Designing a minibinder against cyanobacterial nitrate reductase

The starting design is a 94-residue minibinder that sets two helices and nearby loops against the strands and loops of its target, a nitrate reductase from Cyanobacteriota (possibly a single domain of it).

Target sequence: MDFFSRTNLKADSAKVKQIKTWLTETLSLDETVTISLNQLTCHEPGCPPIETAIVIMEEAPKQYKIHKSIAEIERTDIEQLIEQ

Starting design: PPLSPRERAMAELYRAFAAARLEEIRETDDEIEYRATVNVKGERFVMRLRAPAALLLNSSPAEIGLQFLTGMMFGDPHYRHDISVEELLRVAAQ

In silico complex, binder last:
Amino acid sequence: MDFFSRTNLKADSAKVKQIKTWLTETLSLDETVTISLNQLTCHEPGCPPIETAIVIMEEAPKQYKIHKSIAEIERTDIEQLIEQ
Amino acid sequence: PPLSPRERAMAELYRAFAAARLEEIRETDDEIEYRATVNVKGERFVMRLRAPAALLLNSSPAEIGLQFLTGMMFGDPHYRHDISVEELLRVAAQ
Repeated sequence: MDFFSRTNLKADSAKVKQIKTWLTETLSLDETVTISLNQLTCHEPGCPPIETAIVIMEEAPKQYKIHKSIAEIERTDIEQLIEQ
Repeated sequence: PPLSPRERAMAELYRAFAAARLEEIRETDDEIEYRATVNVKGERFVMRLRAPAALLLNSSPAEIGLQFLTGMMFGDPHYRHDISVEELLRVAAQ
């Protein structure tokens, strides 16, 4: 039961809150905006094995993907979302 | 620029799942199961949604609803559901 939790799910609620703070600051979001983080596994060829999907509920819902687990995300990854 | 038909359907589903009513009905082997009521284009869908508790790190019902929609659309096997994603998309595109 627990051996996968050591590698896949080391992120905790504090890390999730930190990422949401970085997103709010970087994207200048109003504090009422809903942000959802989803750590996903990909089984398709060529897909990184773990990625994080971010859904932001502005007027038009926005989805972003970072090819890292939640635990591995750093502020620079969030700042790079505004670079096209 | 206007949204494509698919983008409009996806936006409808995001809004519907963010507004979903979630009722926790079961915990088994570190999983949480919800009964979810989701309204899409005026049609009511009742479904069962289940995922490992360790993956449910979001704090509000809206965030959890969005998490399930994303996992379902991505095809991630950890996000279990008893609803046709194709049917949800079909109704959202009407």

On the binder's first helix, Tyr14 lies against target Val55, Met57 and Pro61. On the second, Glu63 forms a salt bridge with target Lys20, and Leu66 meets target Ser36 and Met57. A binder loop carrying Asp76 and Tyr79 covers target Asn38, Leu40 and Thr41. All structures, and all verdicts on binding, are computed rather than measured. Each mutant is built on and compared with the best so far, called the working design.

1. Binder Ser59 has no steady partner, while Asp76 touches target Leu40 and hydrogen-bonds to the Thr41 backbone. What does S59Q+D76N do? It is predicted to weaken binding. Asn76 bonds to target Asn38 and the Gln39 backbone instead, and binder Tyr79 loses its bond to Asn38. This rearrangement may be the cost, though neither mutation is tested alone.

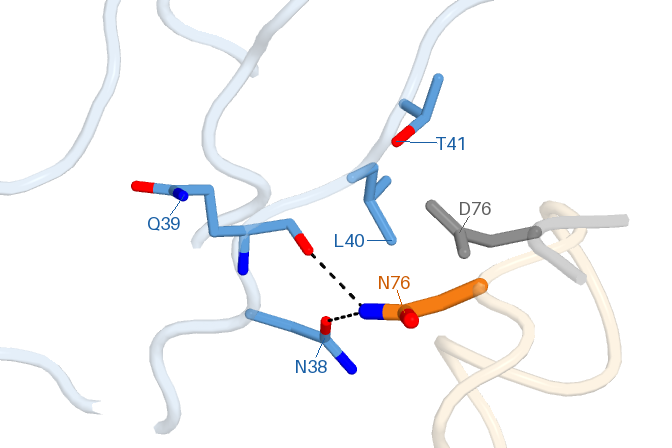
D76N, with the old side chain gray, the new one orange, and target Asn38, Gln39, Leu40 and Thr41 blue. In every panel, a dashed line is a polar contact in that particular model; the text goes by what most predictions agree on, which may be fewer bonds.

2. Binder Asp29 makes no lasting target contact, and Phe74 rests against target Leu40 and Lys65. How does D29T+F74Y fare? Predicted affinity is about the same, so the start is retained. Tyr74 still meets target Leu40, suggesting that either ring serves similarly.

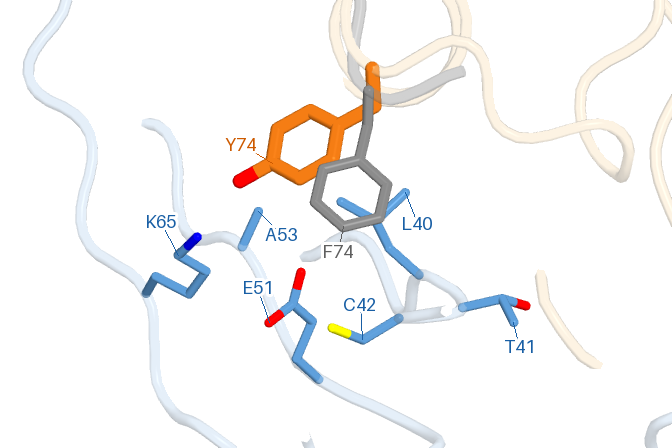
F74Y beside target Leu40, Cys42, Glu51 and Lys65.

3. Ala11, on the binder's first helix, touches target Pro61. What follows from A11N? The modelled interaction gets stronger, and this mutant becomes the working design. Asn11 touches the same proline and adds no hydrogen bond to the target, so the contacts leave the gain unexplained.

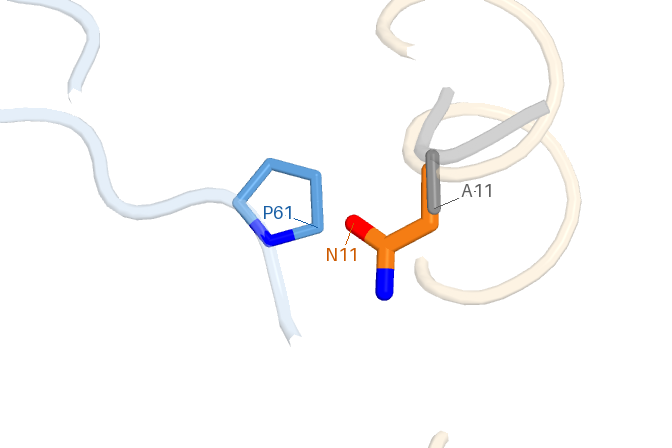
A11N next to target Pro61.

4. Binder Ala62 grazes target Thr34, and Leu66 sits against target Ser36, Val55 and Met57. What happens with A62Y+L66F? Predicted affinity is far lower. Both rings reach target Thr34, Phe66 keeps the leucine's partners, and the binder shifts position. The added bulk probably does not fit beneath this helix.

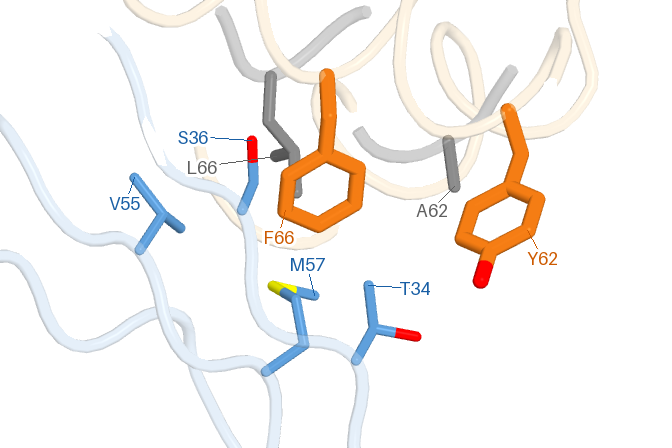
A62Y+L66F with target Thr34, Ser36, Val55 and Met57.

5. In the binder's loops, Leu57 contacts target Leu9 and Asp12, and Asp76 holds the target's Thr41 backbone. What is the effect of L57K+D76W? The pair is predicted to weaken binding greatly. Lys57 finds no stable partner, and Trp76 spreads over target Asn38, Gln39 and Leu40, bonding to Glu51 in place of Thr41. Losing either the leucine's packing or the backbone bond could be responsible.

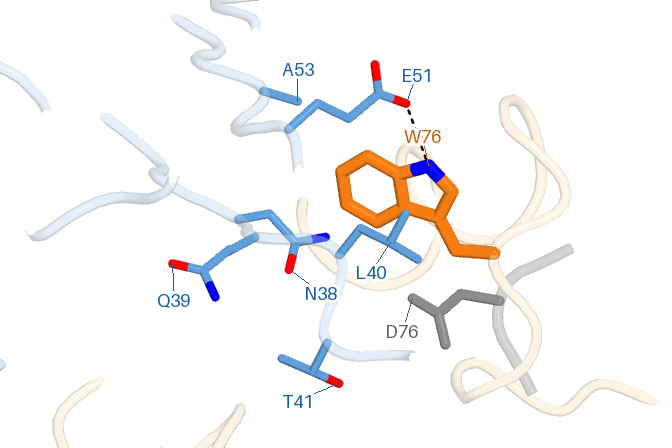
D76W among target Asn38, Gln39, Leu40, Thr41 and Glu51.

6. Binder Asp76 lies against target Leu40 and Thr41, bonded to the latter's backbone. What does D76I do alone? The modelled interaction gets much weaker. Ile76 keeps only target Leu40. A hydrocarbon side chain cannot accept a hydrogen bond, which likely explains the drop.

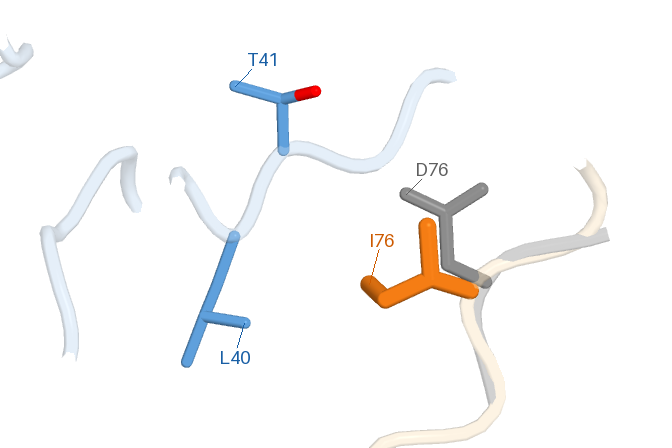
D76I near target Leu40 and Thr41, with the old binder laid onto the new pose.

7. Binder Phe74 now touches target Leu40, Cys42 and Glu51, close to Asp76 and its bond to target Thr41. How does F74N+D76L compare? Predicted affinity is lower. Both new side chains contact only target Leu40. The missing backbone bond is again a plausible cause, although the two effects cannot be separated.

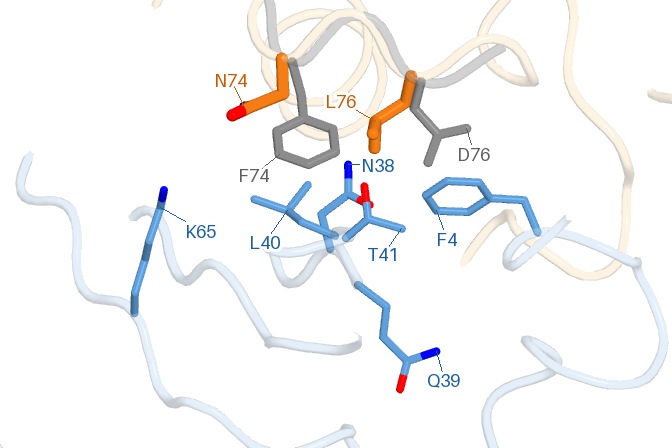
F74N+D76L near target Asn38, Leu40, Thr41 and Lys65, with the old binder superimposed on the new pose.

8. Binder Asn11 meets target Pro61, and Asp76 meets target Leu40 and Thr41. What comes of N11I+D76N? Binding is predicted to weaken sharply, and the pose moves. Ile11 stays on the proline, while Asn76 again trades target Thr41 for Asn38 and Gln39. A neutral amide seems a poor substitute for the carboxylate, though Ile11 may contribute.

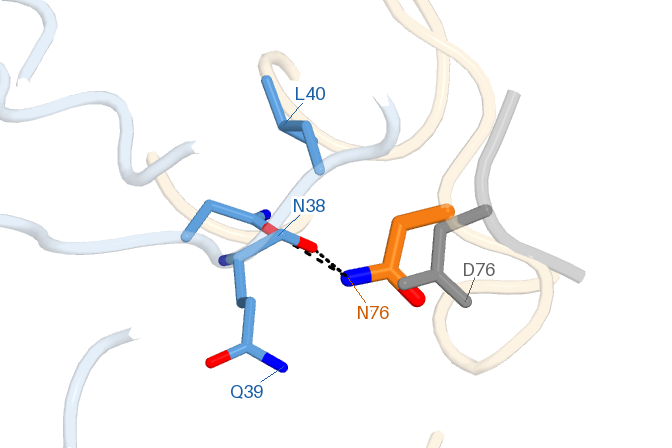
D76N with target Asn38, Gln39 and Leu40, the old binder overlaid on the new pose.

9. Binder Leu66 nestles against target Ser36, Val55 and Met57. What does L66G bring? The modelled interaction gets weaker. Gly66 only skims target Ser36, Asn38 and Met57. Removing the side chain probably leaves a gap, and glycine may also loosen the helix.

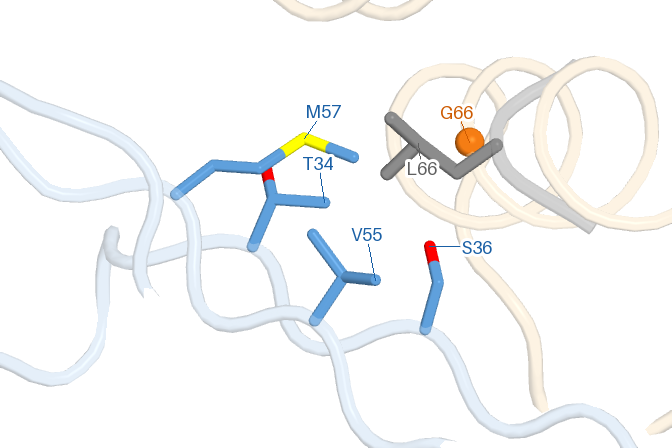
L66G opposite target Thr34, Ser36, Val55 and Met57.

10. Binder Tyr14 lies across target Val55, Met57, Pro61 and Gln63. How does Y14F turn out? Predicted affinity is essentially unchanged, and the mutation is not kept. Phe14 has the same neighbours, so the hydroxyl appears dispensable.

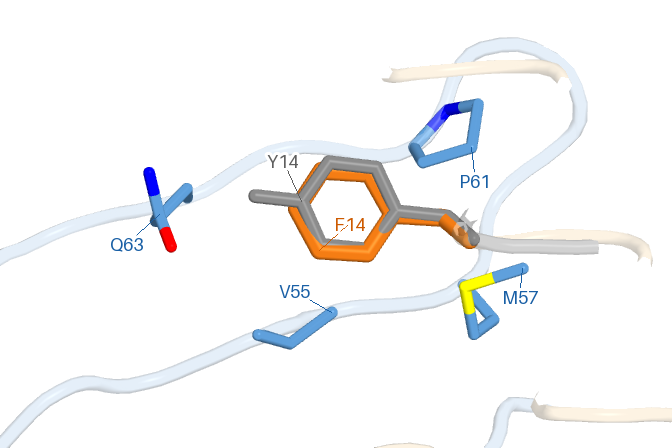
Y14F against target Val55, Met57, Pro61 and Gln63.

11. With binder Tyr14 still on that patch, what does Y14L do? It is predicted to strengthen binding and joins the working design. Leu14 keeps the same partners, while binder Ala18 reaches target Met57 and binder Thr70 bonds to target Asn38. A smaller hydrophobic side chain may let the helices settle more snugly.

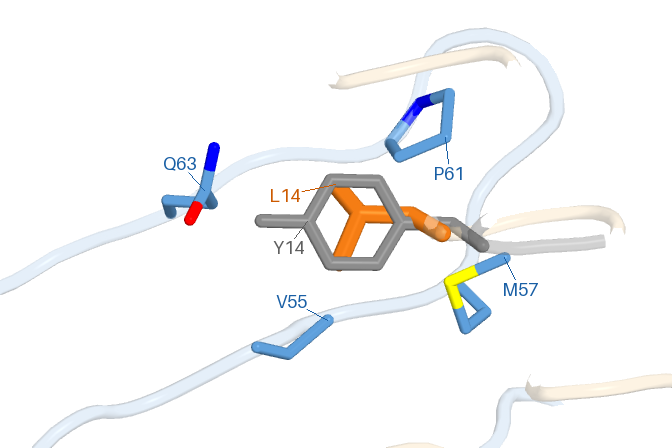
Y14L against target Val55, Met57, Pro61 and Gln63.

12. Binder Ser59 lacks a regular contact, whereas Phe74 touches target Leu40, Thr41, Cys42 and Glu51. What results from S59F+F74S? Predicted affinity is higher, and both mutations are carried forward. Phe59 reaches target Val16, and Ser74 just brushes target Leu40 and His43. The new hydrophobic contact may outweigh those given up, but neither mutation can be credited alone.

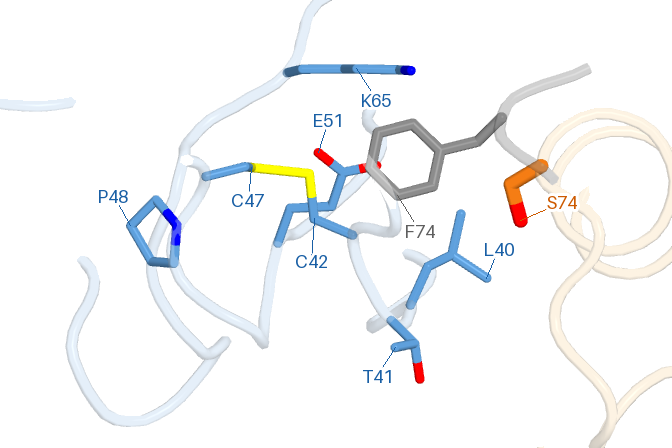
F74S with target Leu40, Thr41, Cys42 and Glu51.

13. Binder Leu66 still contacts target Ser36, Val55 and Met57. What about L66F by itself? The modelled interaction gets far weaker. The binder cannot be placed reliably, so there are no new contacts to interpret. Together with the glycine result, this suggests a space suited to leucine's size.

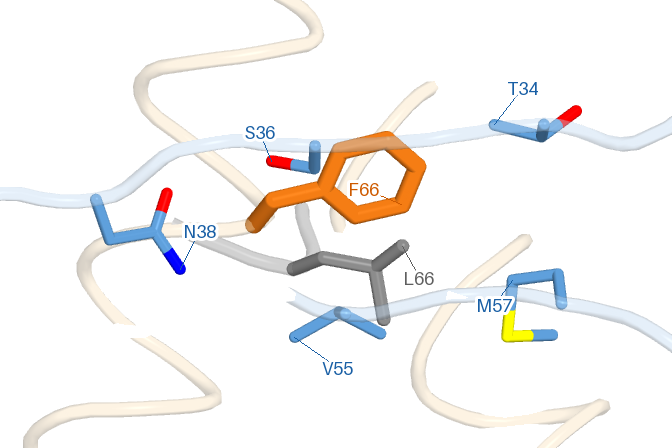
L66F with target Ser36, Asn38, Val55 and Met57.

14. Binder Gln67 leans on target Asn38 and makes a backbone hydrogen bond with it. Where does Q67S lead? It is predicted to weaken binding. Ser67 preserves both interactions, and binder Pro52 parts from target Leu9. The local contacts offer no clear explanation.

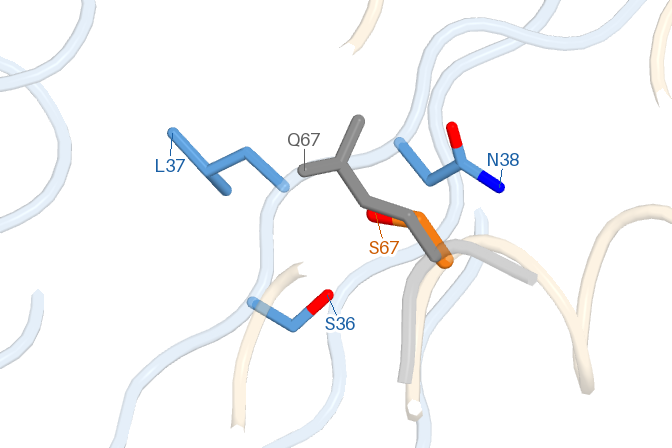
Q67S alongside target Ser36, Leu37 and Asn38.

15. Binder Glu63 pairs with target Lys20, and Tyr79 bonds to target Asn38 while covering Leu40. What is the outcome of E63V+Y79Q? Predicted affinity is much lower. Val63 touches target Ser36 but cannot form the salt bridge, and Gln79 has no consistent partner. Either loss, or both, could account for the decline.

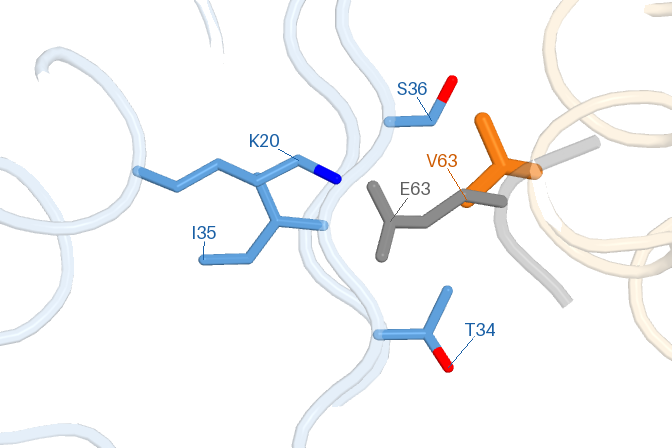
E63V near target Lys20, Thr34, Ile35 and Ser36.

16. Glu24, on the binder's first strand, has no steady target contact. What does E24P do? Modelled binding stays about level, and the working design stands. Pro24 is also clear of the target, which probably explains the indifference.

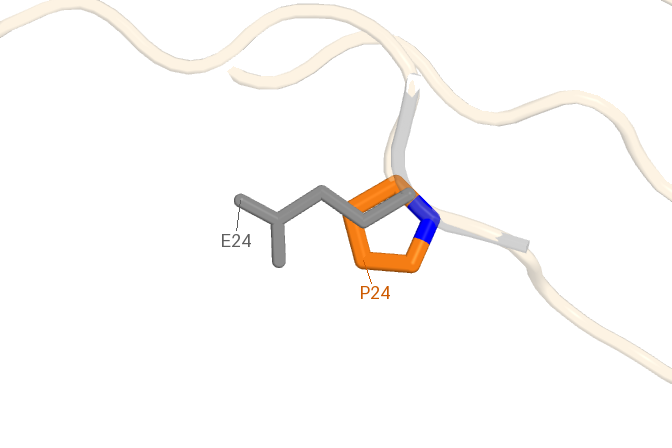
E24P, with no target residue near enough to draw.

The best design overall is mutant 12, which carries A11N+Y14L+S59F+F74S and has far higher predicted affinity than the start.

Final design: PPLSPRERAMNELLRAFAAARLEEIRETDDEIEYRATVNVKGERFVMRLRAPAALLLNFSPAEIGLQFLTGMMSGDPHYRHDISVEELLRVAAQ

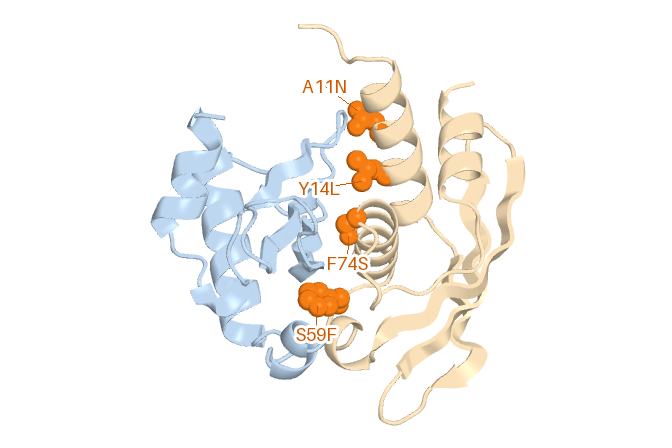
The final complex, with the target pale blue, the binder pale orange and side chains that differ from the start as orange spheres.

Against this target, the predictions favor medium-sized hydrophobic side chains over target Val55 and Met57, with leucine at binder positions 14 and 66. They also favor binder Asn11 beside target Pro61 and, as a pair, binder Ser74 with Phe59, which reaches target Val16.

Among polar contacts, they favor keeping binder Asp76 on the target's Thr41 backbone, since every mutant that replaces it has lower predicted affinity. Binder Gln67 is preferred to serine at target Asn38. Binder Glu63 and Tyr79, tested only together, appear worth keeping for their bonds to target Lys20 and Asn38. The changes to avoid are phenylalanine or glycine at binder position 66 and the loss of these polar anchors, even when a replacement touches more of the target.